# Reshaping a minibinder against an RNA 2',3'-cyclic phosphodiesterase

The surface this binder covered was a stretch of strands and neighbouring loops, where aromatic and polar side chains lay among many arginines and lysines. It belongs to the RNA 2',3'-cyclic phosphodiesterase of an Acidobacteriota bacterium, and the sequence used may be one domain of that protein. Every structure and binding effect described here was predicted by computer, not measured.

Target: MKRIFAAIDISEAARQAVSAYVEILHAEFQSVRVGWEKPEKLHLTLKFFGDVDERQLENLTEAIEQTARQNLNLNLQIAEAGVFPSPARARILWLGLQEETGNLQKLNENLETECARFGFAREERNFKAHLTIARLREPQKSKELIRKHLQNDFAPLEFQATEIVIYQSELLPKGSIYKSVSRHKLK

Starting binder: RVREYRRLIRRYARDPELFRRYMRLFIREFYGNIDGGNRNIVYDLEQDVDDDMDLSDAESLLDDV

Here is the predicted structure of the unmutated complex.
Amino acid sequence: MKRIFAAIDISEAARQAVSAYVEILHAEFQSVRVGWEKPEKLHLTLKFFGDVDERQLENLTEAIEQTARQNLNLNLQIAEAGVFPSPARARILWLGLQEETGNLQKLNENLETECARFGFAREERNFKAHLTIARLREPQKSKELIRKHLQNDFAPLEFQATEIVIYQSELLPKGSIYKSVSRHKLK
Amino acid sequence: RVREYRRLIRRYARDPELFRRYMRLFIREFYGNIDGGNRNIVYDLEQDVDDDMDLSDAESLLDDV
């Protein structure tokens, strides 16, 4: 069994800019225990499959290939500072991804349709494109960090997405690493 | 129902496979329905479980529901 998800990579320039923003927050809030996202793990998750066997991996790989062939390259903007589930109960800090043509939403809908044809449950709830940058360990001590993040000081940055990547999440003693399994070019 | 998950998570705190299983079940049950329709927090929290979440992190999530 392998833990599998489908994702879009960010550009190296975006990785550096988001990592610099994270370092600013980390340096200011050293007294708060936070699970800061490592630069190499920054990504846009499209669908989390969880534990899959080899046949399921073959099926989801075909579904992702069909999805990629039907969808155009995307121009994405990193802009919005946000949290999940809400500012009062925040657990996840994120930066939002904007896509103005609607093609990212179409890609998500097509992905769910193709995956359903291969037996993977649909996600019926709204898709919110985002990059997770931090997981709060001490939310009651994190109120000033949340407020600072929500000031929305990250300068908007654009990048192009040209492929969907299937990643395996492998648990190591110091945390998980992501290994690319296959890459699927958009049109 | 939170009390039952807390008991199981504490019981299996040193069994990573069962700890992760019960944490994922808890997250899906109690965070999967927050705010009526956004499942992105479930994906983010399940990835955090995969990043070797410890018992104190789990207790914090349990305390919020």

The binder was a helical protein of 65 residues that met the target mainly through its third helix. At each step, a script made one or more swaps in the best design so far, and the variant was compared with that design.

## Step 1: Arg20Gln

Arg20Gln, in the binder's second helix, was predicted to weaken binding greatly. The arginine had only grazed the target's Leu171, yet with glutamine the complex could not be modelled reliably. So faint a contact did not explain the loss, and the starting design stayed.

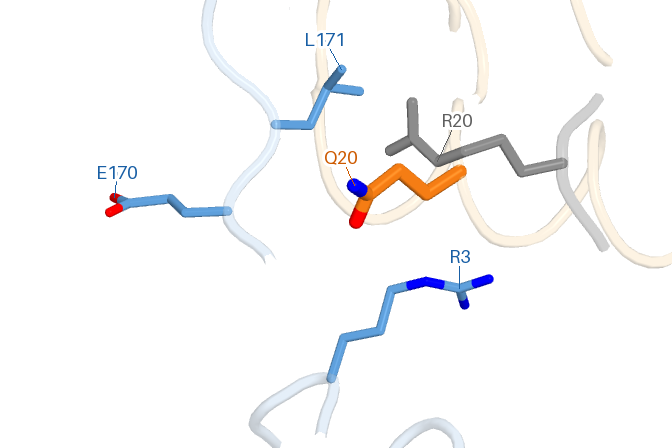
Arg20Gln near the target's Arg3, Glu170 and Leu171, with the old side chain gray, the new one orange and target residues blue. Here and below, any dashes link polar atoms that lie close in one sampled model; only those that persist from model to model count as bonds in the text.

## Step 2: Ile41Phe, Gln47Glu and Met53Leu

Together, Ile41Phe, Gln47Glu and Met53Leu were predicted to improve binding. In the third helix, Phe41 kept the isoleucine's contacts with the target's Phe84 and Pro85 and also reached Ile92. Glu47 stayed against the target's Phe48, adding a hydrogen bond to Thr45 and a salt bridge to Arg135. In a binder loop, Leu53 brushed the target's Arg137, where methionine had made no lasting contact.

Fuller hydrophobic packing and a complementary charge could both have helped, but no single swap could be credited. All three were carried forward.

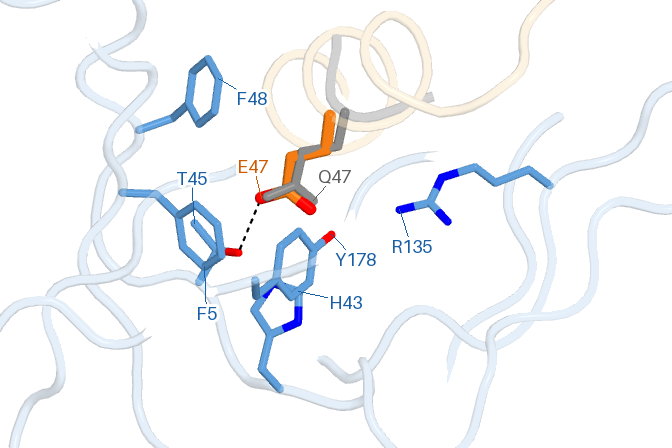
Gln47Glu with the target's His43, Thr45, Phe48 and Arg135.

## Step 3: Arg39Ser

With Arg39Ser in the third helix, the design was predicted to bind more weakly. Arginine had formed a salt bridge with the target's Glu112, hydrogen-bonded to Asn108 and to the backbone of Glu123 and Arg125, and lain along that loop as far as Phe127. Serine reached only Glu123. It was probably too short to tie the target's helix and loop together, and Arg39 was retained.

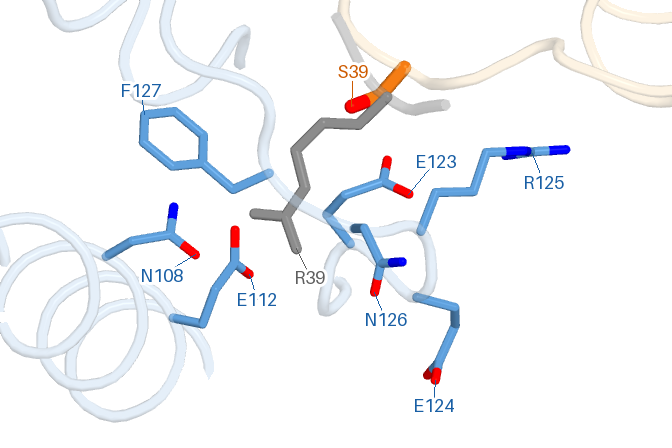
Arg39Ser beside the target's Asn108, Glu112 and the loop from Glu123 to Phe127.

## Step 4: Asn40Ser

Asn40Ser, at the next position along the helix, was predicted to strengthen binding. Serine preserved the asparagine's hydrogen bond to the backbone of the target's Lys128 and its contacts with Phe84 and Lys128, while giving up Phe127 and His130. Touching less of the target was no handicap here, perhaps because a smaller polar side chain fitted the space more comfortably. Ser40 joined the best design so far.

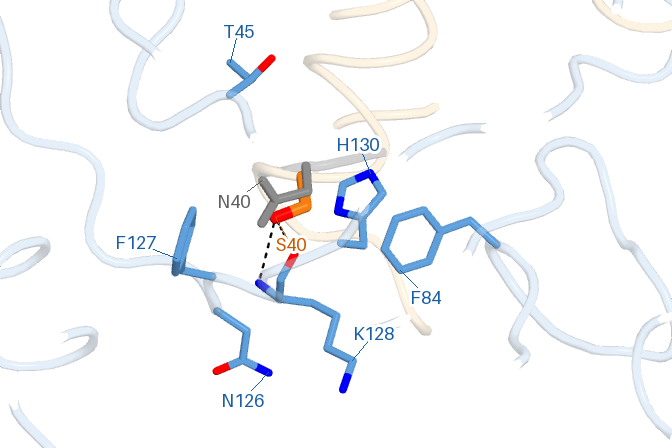
Asn40Ser among the target's Phe84, Phe127, Lys128 and His130.

## Step 5: Tyr43Glu

Tyr43Glu was predicted to impair binding. From the third helix, the tyrosine had rested against the target's Thr45, Lys47 and Phe48, whereas glutamate met only Phe48 and formed no salt bridge with the lysine. A broad ring seemed to suit this patch better than a negative charge, so the tyrosine remained.

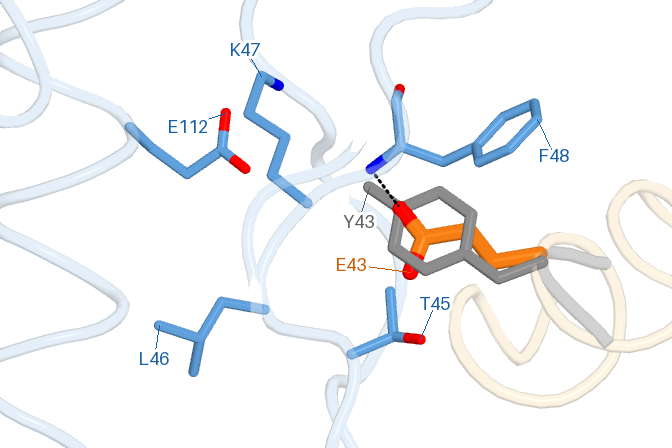
Tyr43Glu next to the target's Thr45, Lys47 and Phe48.

## Step 6: Asp48Phe

Asp48Phe, also in the third helix, was predicted to boost binding substantially. Aspartate had touched the target's Arg135 and formed a salt bridge with Arg137. Phenylalanine gave up the bridge and lay against both arginines.

Arginine's flat, positively charged tip can stack on an aromatic ring, and its stem offers nonpolar surface. Such contacts may have been worth more than a salt bridge competing with water. This variant became the best design so far.

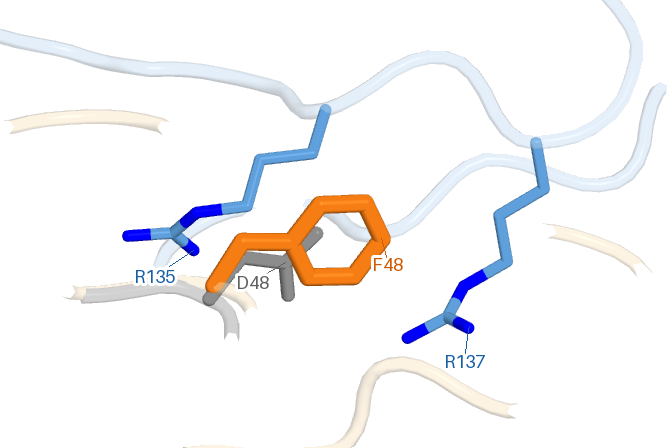
Asp48Phe with the target's Arg135 and Arg137.

## Step 7: Gly37Leu

Gly37Leu, in the loop before the third helix, was predicted to diminish binding sharply. Glycine had sat lightly against the target's Arg125 and Asn126. Leucine reached Pro85 and made a backbone hydrogen bond with Arg125, but the binder shifted, and its Arg39 lost hold of the target's Asn108 and Glu112. The loop may have needed glycine's small size or backbone freedom. The swap was dropped.

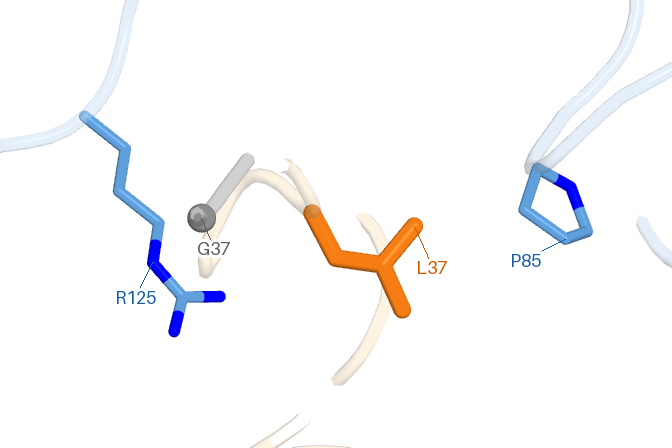
Gly37Leu near the target's Pro85 and Arg125.

## Step 8: Arg39Ser, Asp50Leu and Asp64Glu

The combination of Arg39Ser, Asp50Leu and Asp64Glu was predicted to bind far more weakly. Ser39 again touched only the target's Glu123, and the binder's Ser40 lost its bond to the Lys128 backbone. Leu50, in the third helix, traded a salt bridge with the target's Arg3 for nonpolar contact with Arg3 and Leu171. Glu64, in the fourth helix, kept the bridge to the target's Arg91 but lost a backbone hydrogen bond with Arg89.

Arg39Ser had been unfavorable alone and probably contributed, though the other swaps' shares were unknown. None was kept.

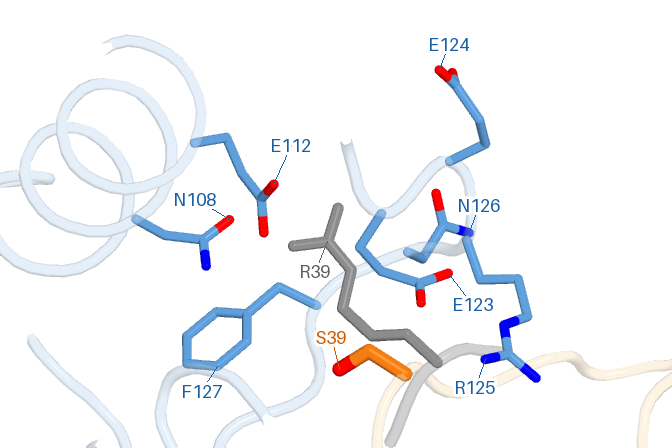
Arg39Ser with the target's Asn108, Glu112, Glu123 and Arg125.

## Step 9: Arg20Asn, Arg28Tyr and Asp52Asn

Arg20Asn, Arg28Tyr and Asp52Asn were jointly predicted to impair binding severely. In the second helix, Asn20 only skimmed the target's Leu171, which arginine now rested against. Tyr28 removed a positive charge from near the target's Arg3 but found no stable partner. In the third helix, Asn52 exchanged a salt bridge with the target's Arg137 for hydrogen bonds to the backbone of Leu172 and Pro173. Any relief from repulsion was apparently outweighed, and the set was discarded.

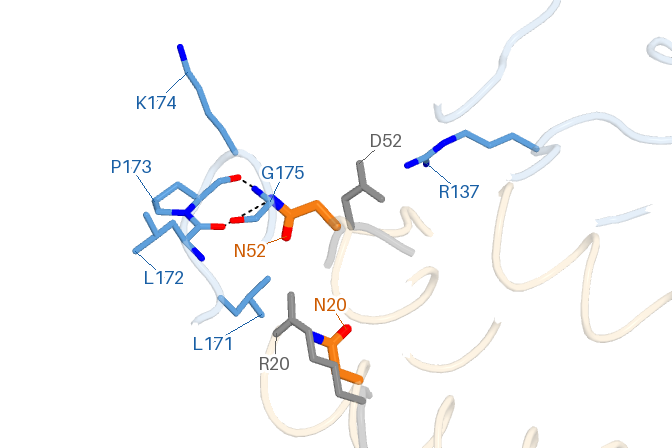
Asp52Asn and Arg20Asn with the target's Arg137, Leu171, Leu172 and Pro173.

## Step 10: Phe41Met, Glu47Gln and Asp50Tyr

Swapping in Phe41Met, Glu47Gln and Asp50Tyr was predicted to weaken binding considerably. Met41 still met the target's Phe84 and Pro85, but no longer Arg91 or Ile92. Gln47 lacked the glutamate's hydrogen bonds to the target's His43 and Thr45. Tyr50 spread over the target's Arg3, Phe48 and Asp51 at the cost of the salt bridge to Arg3. Reduced packing and the removal of acidic groups were both plausible causes, and the best design so far stood.

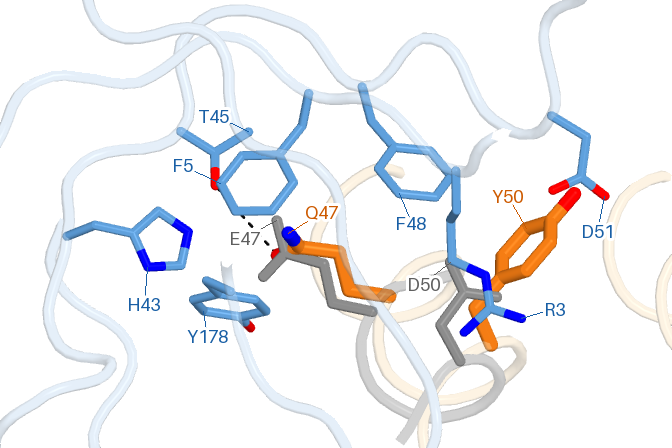
Glu47Gln and Asp50Tyr with the target's Arg3, His43, Thr45 and Phe48.

## Step 11: Ser40Ala, Glu47Ser and Asp50Ser

A design carrying Ser40Ala, Glu47Ser and Asp50Ser was predicted to bind much more weakly. Ala40, lacking a hydroxyl, lost the bond to the target's Lys128 backbone and touched only Phe84. Ser47 hydrogen-bonded to the target's Arg135 in place of His43 and Thr45, while Ser50 reduced the salt bridge with Arg3 to a hydrogen bond. The serines found partners but probably lacked the acids' reach and charge. The swaps, whose effects could not be separated, were set aside.

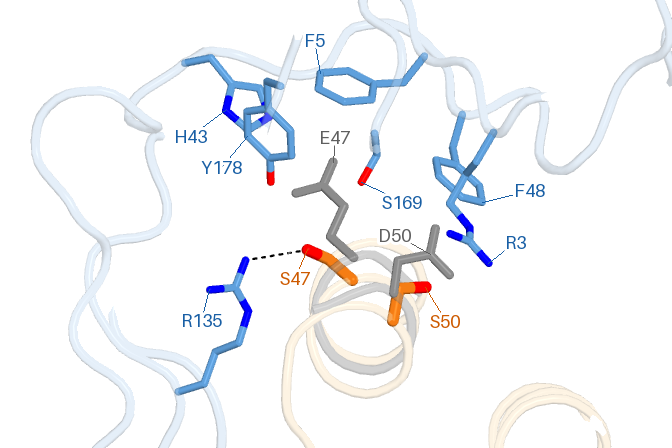
Glu47Ser and Asp50Ser with the target's Arg3, His43, Phe48 and Arg135.

## Step 12: Arg20Tyr, Phe48Tyr and Asp64Trp

Arg20Tyr, Phe48Tyr and Asp64Trp together were predicted to diminish binding markedly. Tyr20 left the target's Leu171 and made only glancing contact with Pro173. The binder's Tyr48 stayed on the target's Arg135 but left Arg137, meeting Arg91, Ile92 and the Leu136 backbone instead. Trp64 lay against the target's Arg91, Pro139 and Gln140, without the former salt bridge. The new contacts apparently did not repay those lost, though no one swap could be blamed. None was adopted.

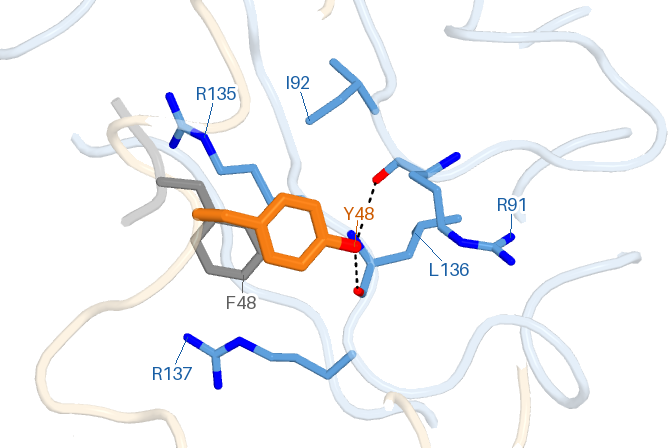
Phe48Tyr among the target's Arg91, Ile92, Arg135, Leu136 and Arg137.

## Step 13: Ser40Tyr

Ser40Tyr was predicted to impair binding heavily. Tyrosine abandoned the target's Phe84 and Lys128 for Thr45, Leu46, Phe127 and His130, hydrogen-bonding to the Leu46 backbone. Next door, the binder's Arg39 lost contacts with the target's Arg125 and Asn126. The bulky ring may have pried the helix from this loop, which fitted the earlier preference for serine over asparagine. Ser40 stayed.

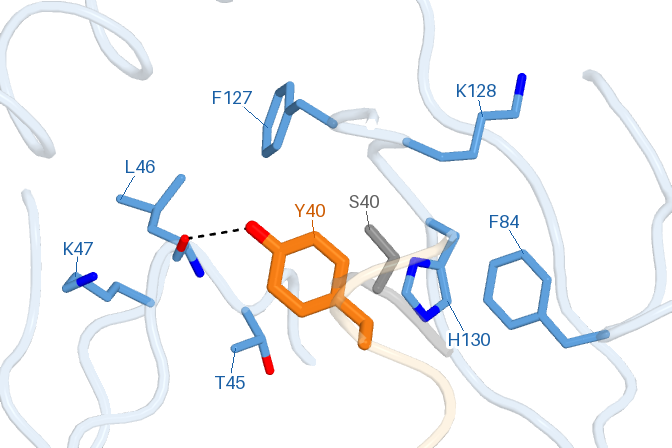
Ser40Tyr with the target's Leu46, Phe84, Phe127, Lys128 and His130.

## Step 14: Arg39Tyr

Arg39Tyr was predicted to weaken binding greatly. Tyrosine touched only the target's Glu123, replacing neither the salt bridge to Glu112 nor the arginine's hydrogen bonds, and the binder's Ser40 came away from Phe84 and the Lys128 backbone. Since both a small and a large neutral residue fared worse, the position probably needed charge and hydrogen-bond donors as well as length. Arginine was kept.

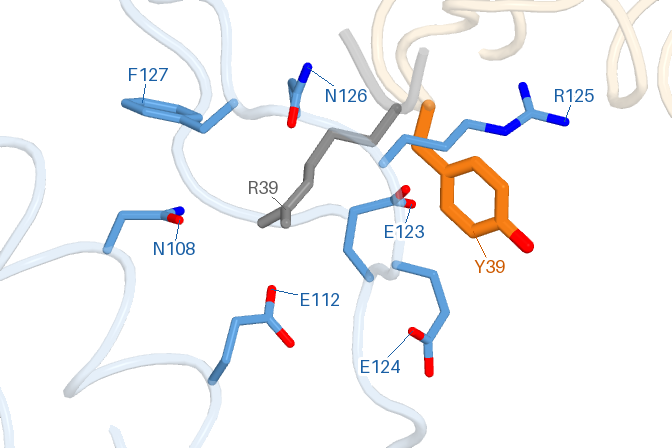
Arg39Tyr beside the target's Asn108, Glu112, Glu123 and Phe127.

## Step 15: Arg24Tyr

With Arg24Tyr in the second helix, the binder was predicted to bind far more weakly. Arginine had pressed against the target's Arg3 despite their like charges, whereas tyrosine met the target's Phe48. The binder's Glu46 also lost its salt bridge to Arg3. That may have mattered, but the contacts did not fully account for so large a drop, and the swap was rejected.

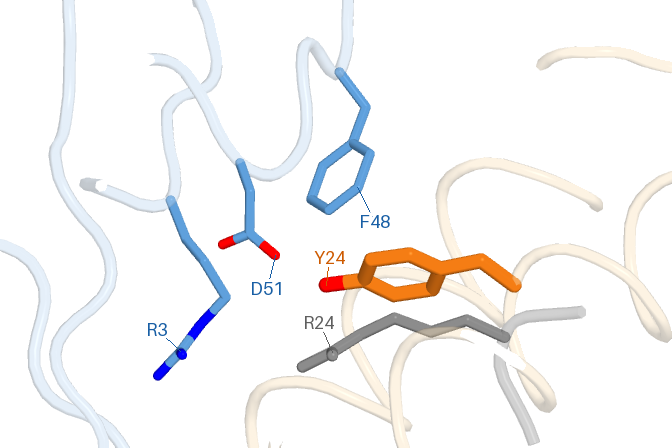
Arg24Tyr near the target's Arg3, Phe48 and Asp51.

## Step 16: Phe41Asn, Tyr43Arg and Glu47Ile

Phe41Asn, Tyr43Arg and Glu47Ile were collectively predicted to diminish binding drastically. No dependable placement of the binder emerged, so new contacts could not be read. The swaps removed the ring beside the target's Phe84 and Pro85, the ring over Lys47 and Phe48, and the acid bonded to His43 and Thr45. Losing these together probably undermined the third helix's hold, and none was carried forward.

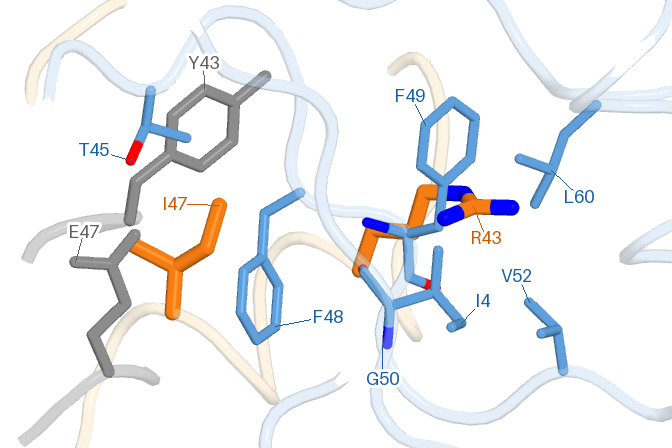
Glu47Ile and Tyr43Arg, laid onto the earlier design's pose, near the target's Thr45, Phe48 and Phe49.

## The final design

The overall best was the design from step 6, carrying Asn40Ser, Ile41Phe, Gln47Glu, Asp48Phe and Met53Leu. It was predicted to bind far more tightly than the starting binder, with a confidently modelled interface.

Final binder: RVREYRRLIRRYARDPELFRRYMRLFIREFYGNIDGGNRSFVYDLEEFVDDDLDLSDAESLLDDV

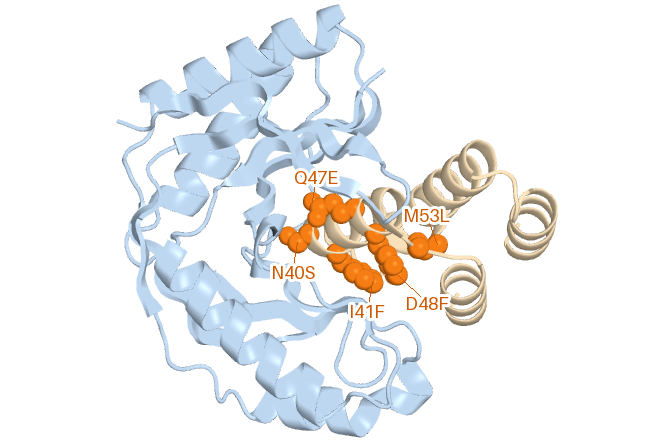
The whole final complex, with the target pale blue, the binder pale orange and side chains that differ from the start as orange spheres.

## What this target wants from a binder

The predictions favored an interface built on the third helix. Single swaps supported arginine at binder position 39, linking the target's Glu112 to its Glu123 loop; a small polar serine at 40, by the Lys128 backbone; tyrosine at 43, over Thr45, Lys47 and Phe48; and phenylalanine at 48, against Arg135 and Arg137.

Evidence came only from grouped swaps for phenylalanine at binder position 41, by the target's Phe84 and Ile92, and for acids at 47, 50, 52 and 64. These faced the target's His43 and Thr45, Arg3, Arg137 and Arg91, respectively. The binder's Asp44 and Asp51 also made polar contacts but were never varied.

The predictions argued against bulk at binder positions 37 and 40, neutral replacements for Arg39, and giving up Arg20 or Arg24, however modest or unfavorable their contacts looked. They also discouraged answering every target arginine with an acid, since the largest predicted gain came from replacing a salt bridge with an aromatic ring.